# Tuning a minibinder against a Streptomyces GntR-type protein

The target is an HTH gntR-type domain-containing protein from Streptomyces.

Target sequence: MSQQASPRGTFLKIAEVVKAQIESDPAMAELPSAADLMRDHGVSRGVALRVFGALQSDGVAEPVPGGRWRVVREGQREDRRPLAERIADIIADDRLDVGAEFPSASALSVKFGVSRPTVSKALDKLEAAGWLSEGSQGKVRTVRAVPSREERLQR

Starting binder: SSEEEELYQMFLMRIIKLLEEAESPEEIIEIEEEVLEKVAGNPELVEDALEIFEMFLEEMMEEQQ

Predicted complex (target, then binder):
Amino acid sequence: MSQQASPRGTFLKIAEVVKAQIESDPAMAELPSAADLMRDHGVSRGVALRVFGALQSDGVAEPVPGGRWRVVREGQREDRRPLAERIADIIADDRLDVGAEFPSASALSVKFGVSRPTVSKALDKLEAAGWLSEGSQGKVRTVRAVPSREERLQR
Amino acid sequence: SSEEEELYQMFLMRIIKLLEEAESPEEIIEIEEEVLEKVAGNPELVEDALEIFEMFLEEMMEEQQ
Repeated sequence: MSQQASPRGTFLKIAEVVKAQIESDPAMAELPSAADLMRDHGVSRGVALRVFGALQSDGVAEPVPGGRWRVVREGQREDRRPLAERIADIIADDRLDVGAEFPSASALSVKFGVSRPTVSKALDKLEAAGWLSEGSQGKVRTVRAVPSREERLQR
Repeated sequence: SSEEEELYQMFLMRIIKLLEEAESPEEIIEIEEEVLEKVAGNPELVEDALEIFEMFLEEMMEEQQ
């Protein structure tokens, strides 16, 4: 007797169903919740979250703090993640190991086109999340966690 | 609180992103060990994380056959 699709095939099929719903209903502004997907498709939370990841990678949905994920339509495909997450990508992109020096606030200000105080607030968030060392005046932050190897929660 | 639930979901999403970039079962197991140490006090989160790790390990093992 034949075997069934892998977990990978399952979440991809659900992602296509949700994309079709988005395309067929211009008024749809939010995704189903993870609980909705689990109930409606009989899948685990892990599978439901991978659906969200697939939709985000395709540029058709994005997370909203404190709310359900939002549908993204033409004209809204810019990287709208919080600045801290965009800055954190540097760790993986530049292959920085634990203990490596992280770019200065001035360098990040130039790279991302934002003010130094805005960068400093984002760096404080990364420190609080456990990715960077504590910042101090005139001192370089270092990497405490790498997203492509191991991730540690500090708090 | 609802803030804790949002953080848990964001945390699980970050784990998924890391696992998508893992190149070997050993990397997945290392990530699992680090994460389980951090979430040991929350049985529901532990269960969710374990299911995610099993999913990725199964997928990688199927590709190796």

All the structures and binding outcomes here come from computation, and none has been measured.

## Round 1: R14A

In simulations of the complex, R14A binds about as favorably as the starting design. Binder position 14 is in helix 1, and neither arginine nor alanine makes a lasting contact with the target from there. Removing this long, charged side chain probably matters little because it has no partner to lose. The starting design remains the incumbent.

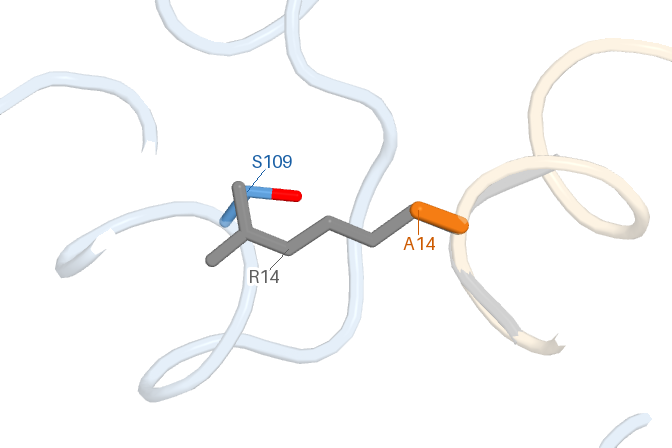
R14A with the old binder laid onto the new pose, showing the old side chain in gray, the new one in orange and target S109 in blue. Here and below, any dashes link polar atoms that lie close in one sampled model; a bond that most other predictions lack is treated as absent in the text.

## Round 2: E59D

With E59D, predicted affinity goes up. In binder helix 3, E59 rests against target R8, hydrogen bonds to its backbone and forms a salt bridge with target R50. Aspartate gives up the backbone bond but still leans on R8, and it pairs with the charges of both arginines. Elsewhere, binder K17 gains a hydrogen bond to target S57, while binder M55 loses touch with target P7.

The charge is unchanged and the side chain is one carbon shorter, so the likely benefit is a better placed carboxylate. E59D is carried forward.

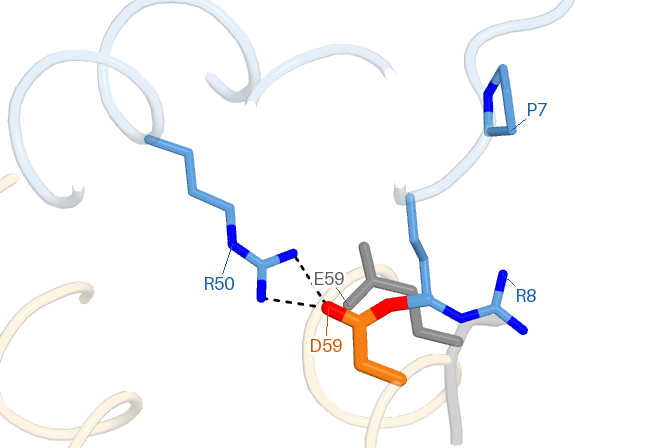
E59D beside target P7, R8 and R50.

## Round 3: Y8E/E58D

Compared with the incumbent, Y8E/E58D ranks higher for predicted binding. Binder Y8, in helix 1, has no regular partner, whereas glutamate there forms a salt bridge with target R45. The binder's other acids rearrange around that arginine: E5 and E44 lose their salt bridges to it, and D48 gains packing against it. Position 58, in helix 3, stays clear of the target with either acid.

The new ion pair is the tempting explanation, but the two changes are not tested separately. Both go into the new incumbent.

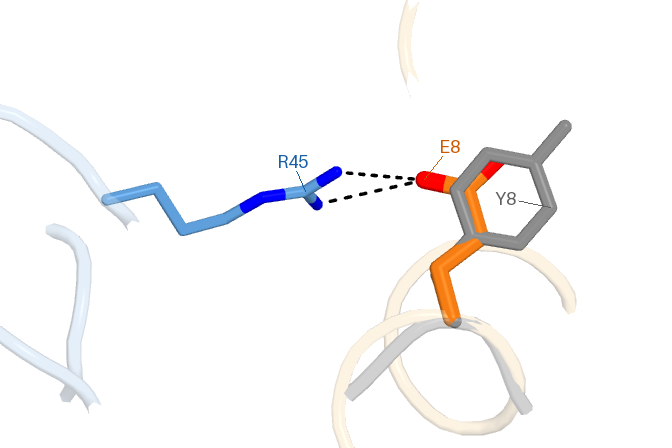
Y8E beside target R45.

## Round 4: E20A/D59M

Simulations have E20A/D59M binding far less favorably than the incumbent. The variant has no reliable docked position, so only the old contacts can guide us. Binder E20, in helix 1, hydrogen bonds to target S57, and binder D59 pairs with target R8 and R50.

Alanine cannot make that hydrogen bond, and methionine offers the arginines no countercharge. Either loss could contribute, and neither change is kept.

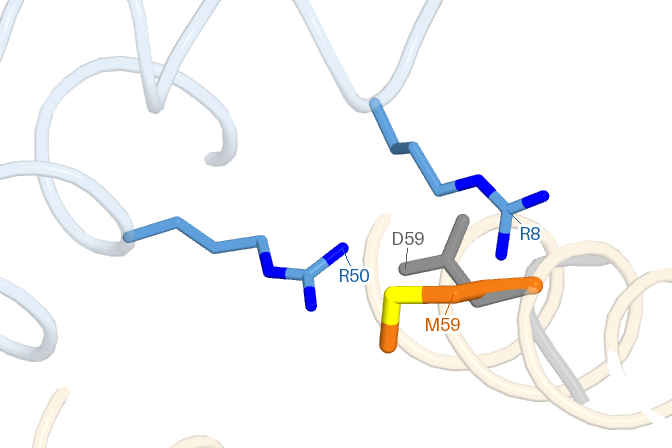
D59M near target R8 and R50, with the variant laid onto the earlier design's pose.

## Round 5: D48E/E63A

Predicted affinity rises with D48E/E63A. Both positions are in binder helix 3. D48 lies against target R45 and forms a salt bridge with it, and the longer E48 keeps the bridge without the packing. E63 only grazes target R8, and alanine leaves even that contact behind. Binder D59 also loses its salt bridge to R8.

The contacts alone don't explain the gain. Glutamate and alanine both favor helices more than the residues they replace, which might help. This variant becomes the incumbent.

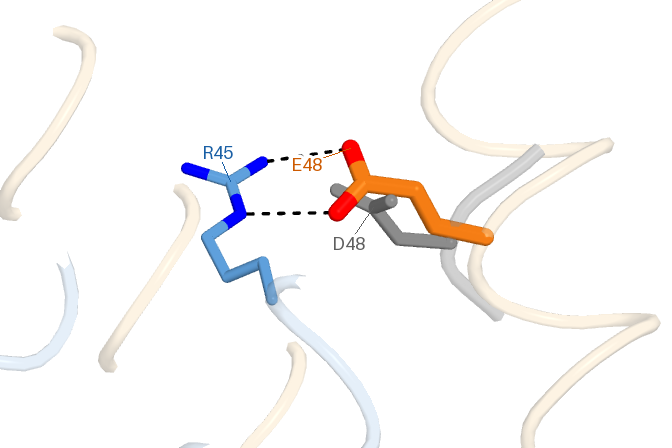
D48E beside target R45.

## Round 6: M55R/E62D

Set against the incumbent, M55R/E62D ranks far lower for predicted binding, and its placement on the target is uncertain. Binder M55, in helix 3, nestles among target P7, G46, V47 and R50. Binder E62, farther along the helix, just brushes target R8.

Arginine at 55 would put a positive charge into a largely nonpolar spot, right next to the positive R50. That looks more disruptive than shortening a peripheral acid, although the pair can't be separated here. Both are dropped.

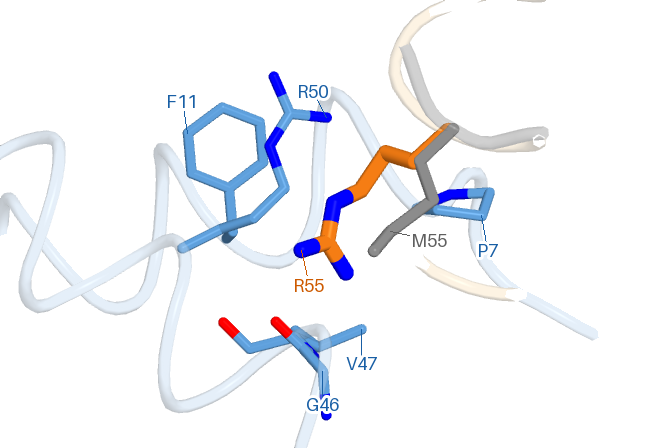
M55R near target P7, F11, G46, V47 and R50, with the variant laid onto the earlier design's pose.

## Round 7: E48D/M55D

The modelled E48D/M55D complex is much less favorable than the incumbent's. Back as aspartate, binder position 48 again packs and pairs with target R45. D55 still touches target P7 but loses methionine's contacts with G46, V47 and R50.

Some contacts appear elsewhere: binder E5 makes a backbone hydrogen bond with target R45, binder L12 leans on that arginine, and binder D59 bonds to the backbone of target R8. They evidently don't compensate. A short, charged side chain probably fills methionine's place poorly, though the reversal at 48 may cost something too. The incumbent stays.

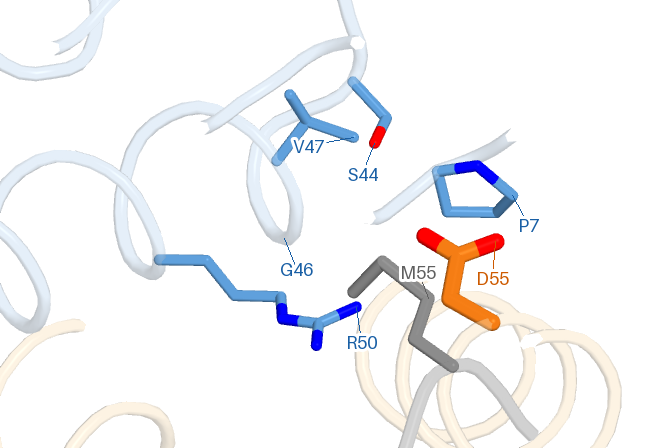
M55D with target P7, S44, G46, V47 and R50.

## Round 8: L12M/I16E

For L12M/I16E, predicted affinity falls sharply, and no dependable binding arrangement emerges. These binder residues sit a turn apart on helix 1. In the incumbent, both lie against target L49, and I16 also contacts target R50.

Methionine preserves the greasy character of position 12, but glutamate at 16 brings a charge up against a leucine. The cost of shielding that charge from water could outweigh any attraction to R50. I16E is thus the likelier cause, without being isolated, and neither change is retained.

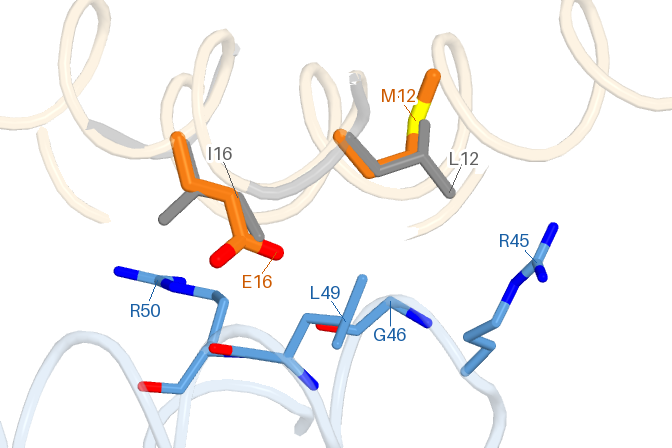
L12M/I16E near target R45, G46, L49 and R50, with the variant laid onto the earlier design's pose.

## Round 9: E48D/E51D

E48D/E51D places well below the incumbent for predicted binding. On paper, little is lost from binder helix 3. D48 keeps the salt bridge to target R45 and adds packing, while D51 keeps the hydrogen bond that E51 makes to S44, in a target loop. Binder E5 also picks up a backbone hydrogen bond with R45.

However, the binder shifts on the target. Two shorter side chains may need a less favorable position to reach the same partners, and aspartates may also weaken the helix. Both glutamates stay.

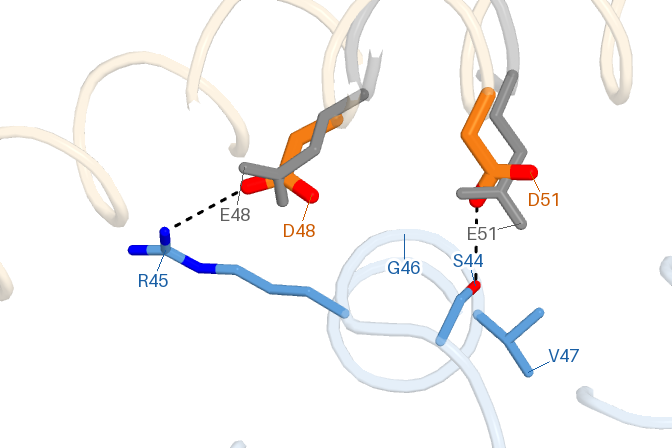
E48D/E51D with target S44, R45, G46 and V47.

## Round 10: E20K/E62K

In simulations, E20K/E62K binds far less favorably than the incumbent and finds no convincing place on the target. Both original residues are marginal at this stage: binder E20 skims target G53, A54 and S57, and binder E62 skims target R8.

Such light contacts hardly account for the result. A plausible reason is longer-range electrostatics, since two acids become bases opposite a surface rich in arginine. The incumbent is unchanged.

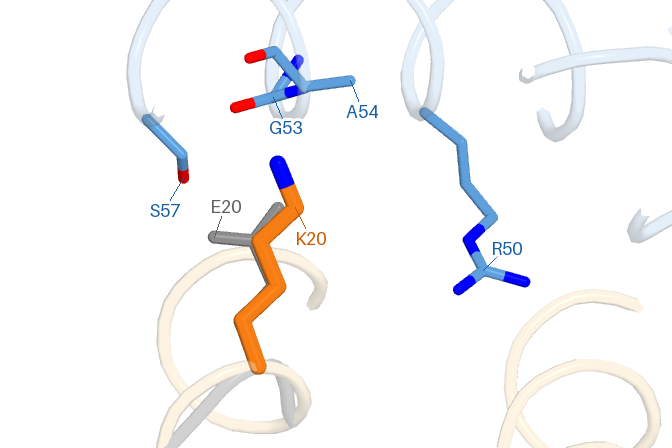
E20K near target R50, G53, A54 and S57, with the variant laid onto the earlier design's pose.

## Round 11: E48L/E51P

Expected affinity drops steeply with E48L/E51P, and the modelled docking is unreliable. Leucine cannot replace the salt bridge from binder E48 to target R45, and proline cannot replace the hydrogen bond from binder E51 to target S44.

Proline also lacks the backbone NH that a helix needs, so it may distort helix 3 a turn before binder M55. Lost polar contacts and a damaged helix could both be involved. The variant is set aside.

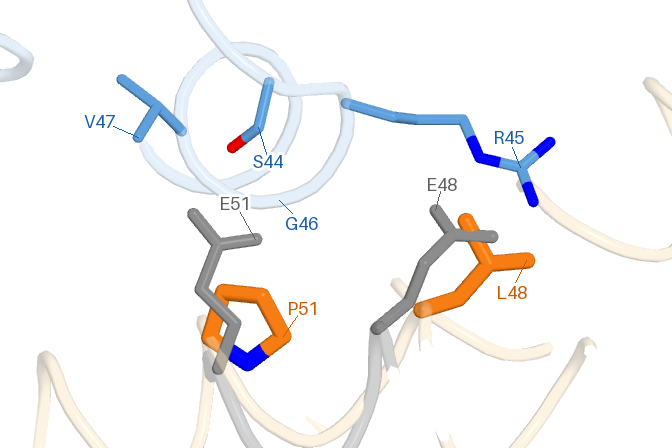
E48L/E51P near target S44, R45, G46 and V47, with the variant laid onto the earlier design's pose.

## Round 12: E8F/M55Q

Next to the incumbent, E8F/M55Q ranks much lower for predicted binding. Binder F8 lies against target R45, but the salt bridge made by E8 is gone. Binder Q55 touches and hydrogen bonds to target R50 while losing P7, G46 and V47. In addition, binder E48 gains packing with R45, and binder M13 loses contact with target F52.

Glutamine is close to methionine in size and has no charge, which suggests that position 55 needs nonpolar character as well as length. The lost ion pair at 8 may share the blame. Neither change goes forward.

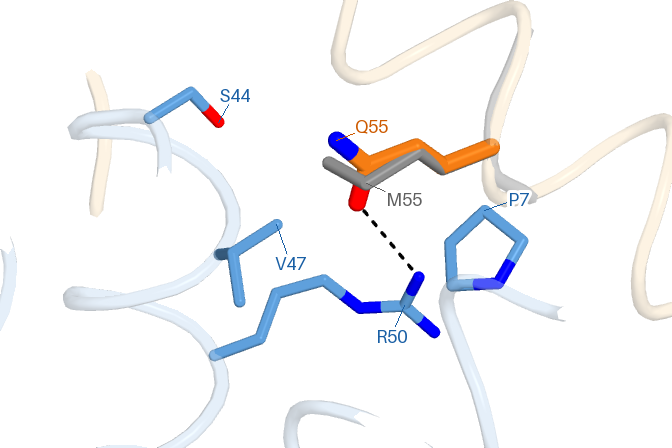
M55Q with target P7, S44, V47 and R50, with the old binder laid onto the new pose.

## Round 13: L12W/D59S

Simulations give L12W/D59S far less favorable binding than the incumbent, with no trustworthy structure for the complex. Tryptophan may be too bulky where binder L12 meets target L49. Serine removes the charge with which binder D59 pairs with target R50, as D59 also rests against target R8.

Both neutral replacements at 59 have now fared poorly, which fits a need for an acid, but each comes with a second change. L12 and D59 remain.

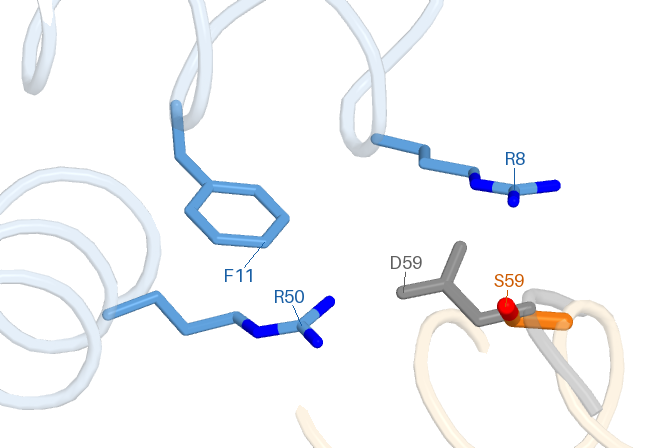
D59S near target R8, F11 and R50, with the variant laid onto the earlier design's pose.

## Round 14: K17V/E62Q

Predicted affinity goes down with K17V/E62Q. In the incumbent, K17 on binder helix 1 hydrogen bonds to target Q56. Valine is short and nonpolar, and it makes no persistent contact. Binder Q62 brushes target R8 much as E62 does.

The missing hydrogen bond is the visible difference, though valine's weaker helix preference or the loss of charge near R8 could also matter. The incumbent holds.

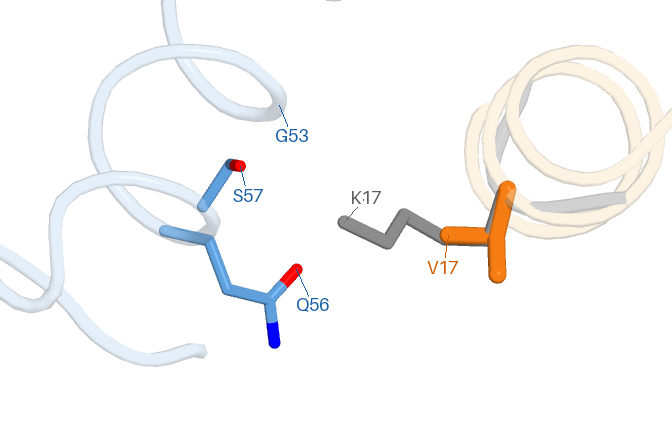
K17V with target G53, Q56 and S57.

## Round 15: E48Q

Compared with the incumbent, E48Q ranks lower for predicted binding. The salt bridge from binder position 48 to target R45 becomes a hydrogen bond, and binder E5 gains a backbone hydrogen bond with the same arginine.

This is a clean comparison, because it is a single change and glutamine has nearly the shape of glutamate. It suggests that the negative charge itself is useful opposite R45. E48 is kept.

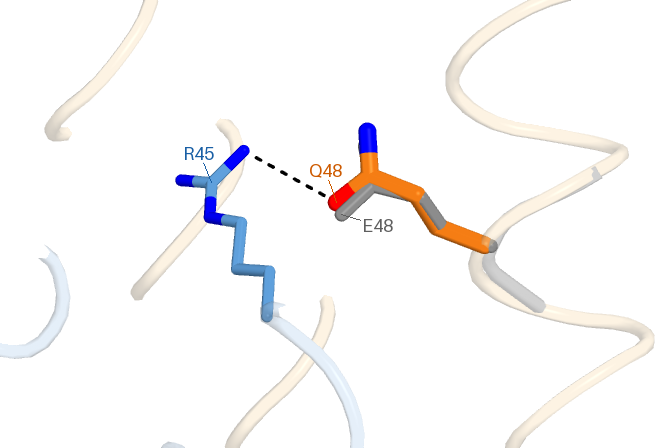
E48Q beside target R45, with the old binder laid onto the new pose.

## Round 16: M55E/A63E

In the modelled complex, M55E/A63E binds much less favorably than the incumbent. Each new binder glutamate finds a salt bridge, E55 with target R50 and E63 with target R8. E55 still touches target P7, but methionine's packing with G46, V47 and R50 is gone, and binder E51 loses its hydrogen bond to target S44.

New ion pairs apparently cannot repay those losses. E63 was present in earlier incumbents, so suspicion falls mainly on position 55. Both changes are discarded.

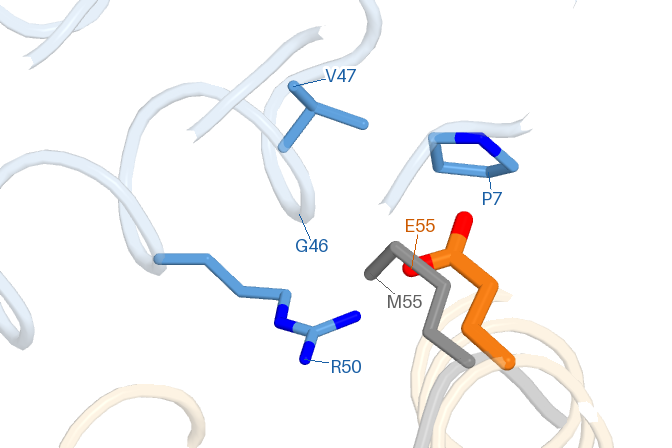
M55E with target P7, G46, V47 and R50.

## Round 17: E20A/E48Y

With E20A/E48Y, computed affinity is far lower, and the binder has no well-defined position on the target. Alanine shortens a binder side chain that lightly touches target G53, A54 and S57. Tyrosine replaces the acid paired with target R45 with a bulky, neutral ring.

The result agrees with the charge preference seen at 48. However, every variant that replaces E20 also docks unreliably, so that residue may matter more than its contacts imply. The incumbent stays.

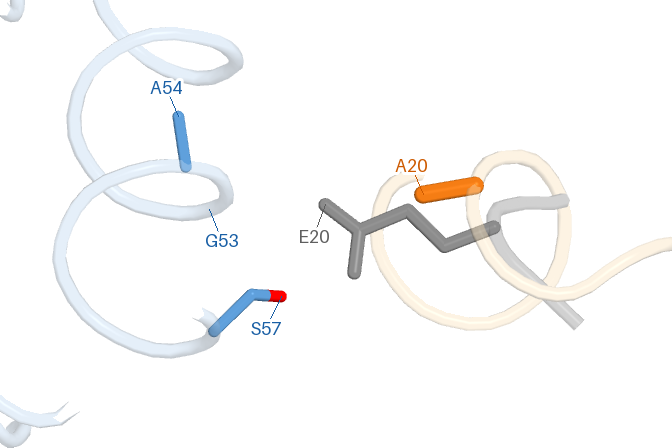
E20A near target G53, A54 and S57, with the variant laid onto the earlier design's pose.

## What this target wants from a binder

The best design overall comes from round 5 and carries Y8E/D48E/E58D/E59D/E63A. It is predicted to bind far better than the starting design, and its interface is modelled with confidence.

Final binder: SSEEEELEQMFLMRIIKLLEEAESPEEIIEIEEEVLEKVAGNPELVEEALEIFEMFLDDMMEAQQ

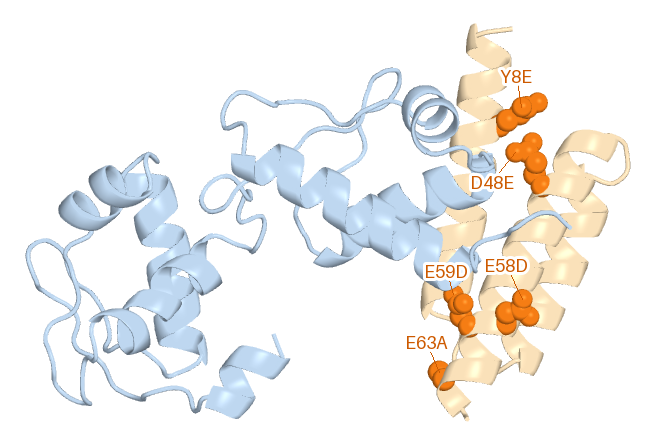
The whole final complex, with the target in pale blue, the binder in pale orange and the side chains that differ from the start as orange spheres.

The predictions favor a nonpolar center. On binder helix 1, L12, M13 and I16 join Q9 around target L49, with M13 also reaching target F52 and W69. On helix 3, binder I52 covers target G46, binder F56 meets target R50, and binder M55 fits among target P7, G46, V47 and R50. Every variant with a polar or charged residue at 55 fares far worse, though each has a second change. Q9, M13, I52 and F56 are never varied, so their roles rest on the models alone.

Around that center, the predictions favor acids facing the target's arginines: binder E8 and E48 at R45, and binder D59 at R50, alongside R8. Single changes support aspartate over glutamate at 59 and glutamate over glutamine at 48. Binder E51 and K17 add hydrogen bonds to target S44 and Q56, and both look worth keeping.

On the evidence of paired changes, the predictions argue against charge at binder position 16, a large ring at 12, proline within helix 3, and lysines in place of the outer acids at 20 and 62. Above all, they favor preserving the central packing, even when a replacement offers a new salt bridge.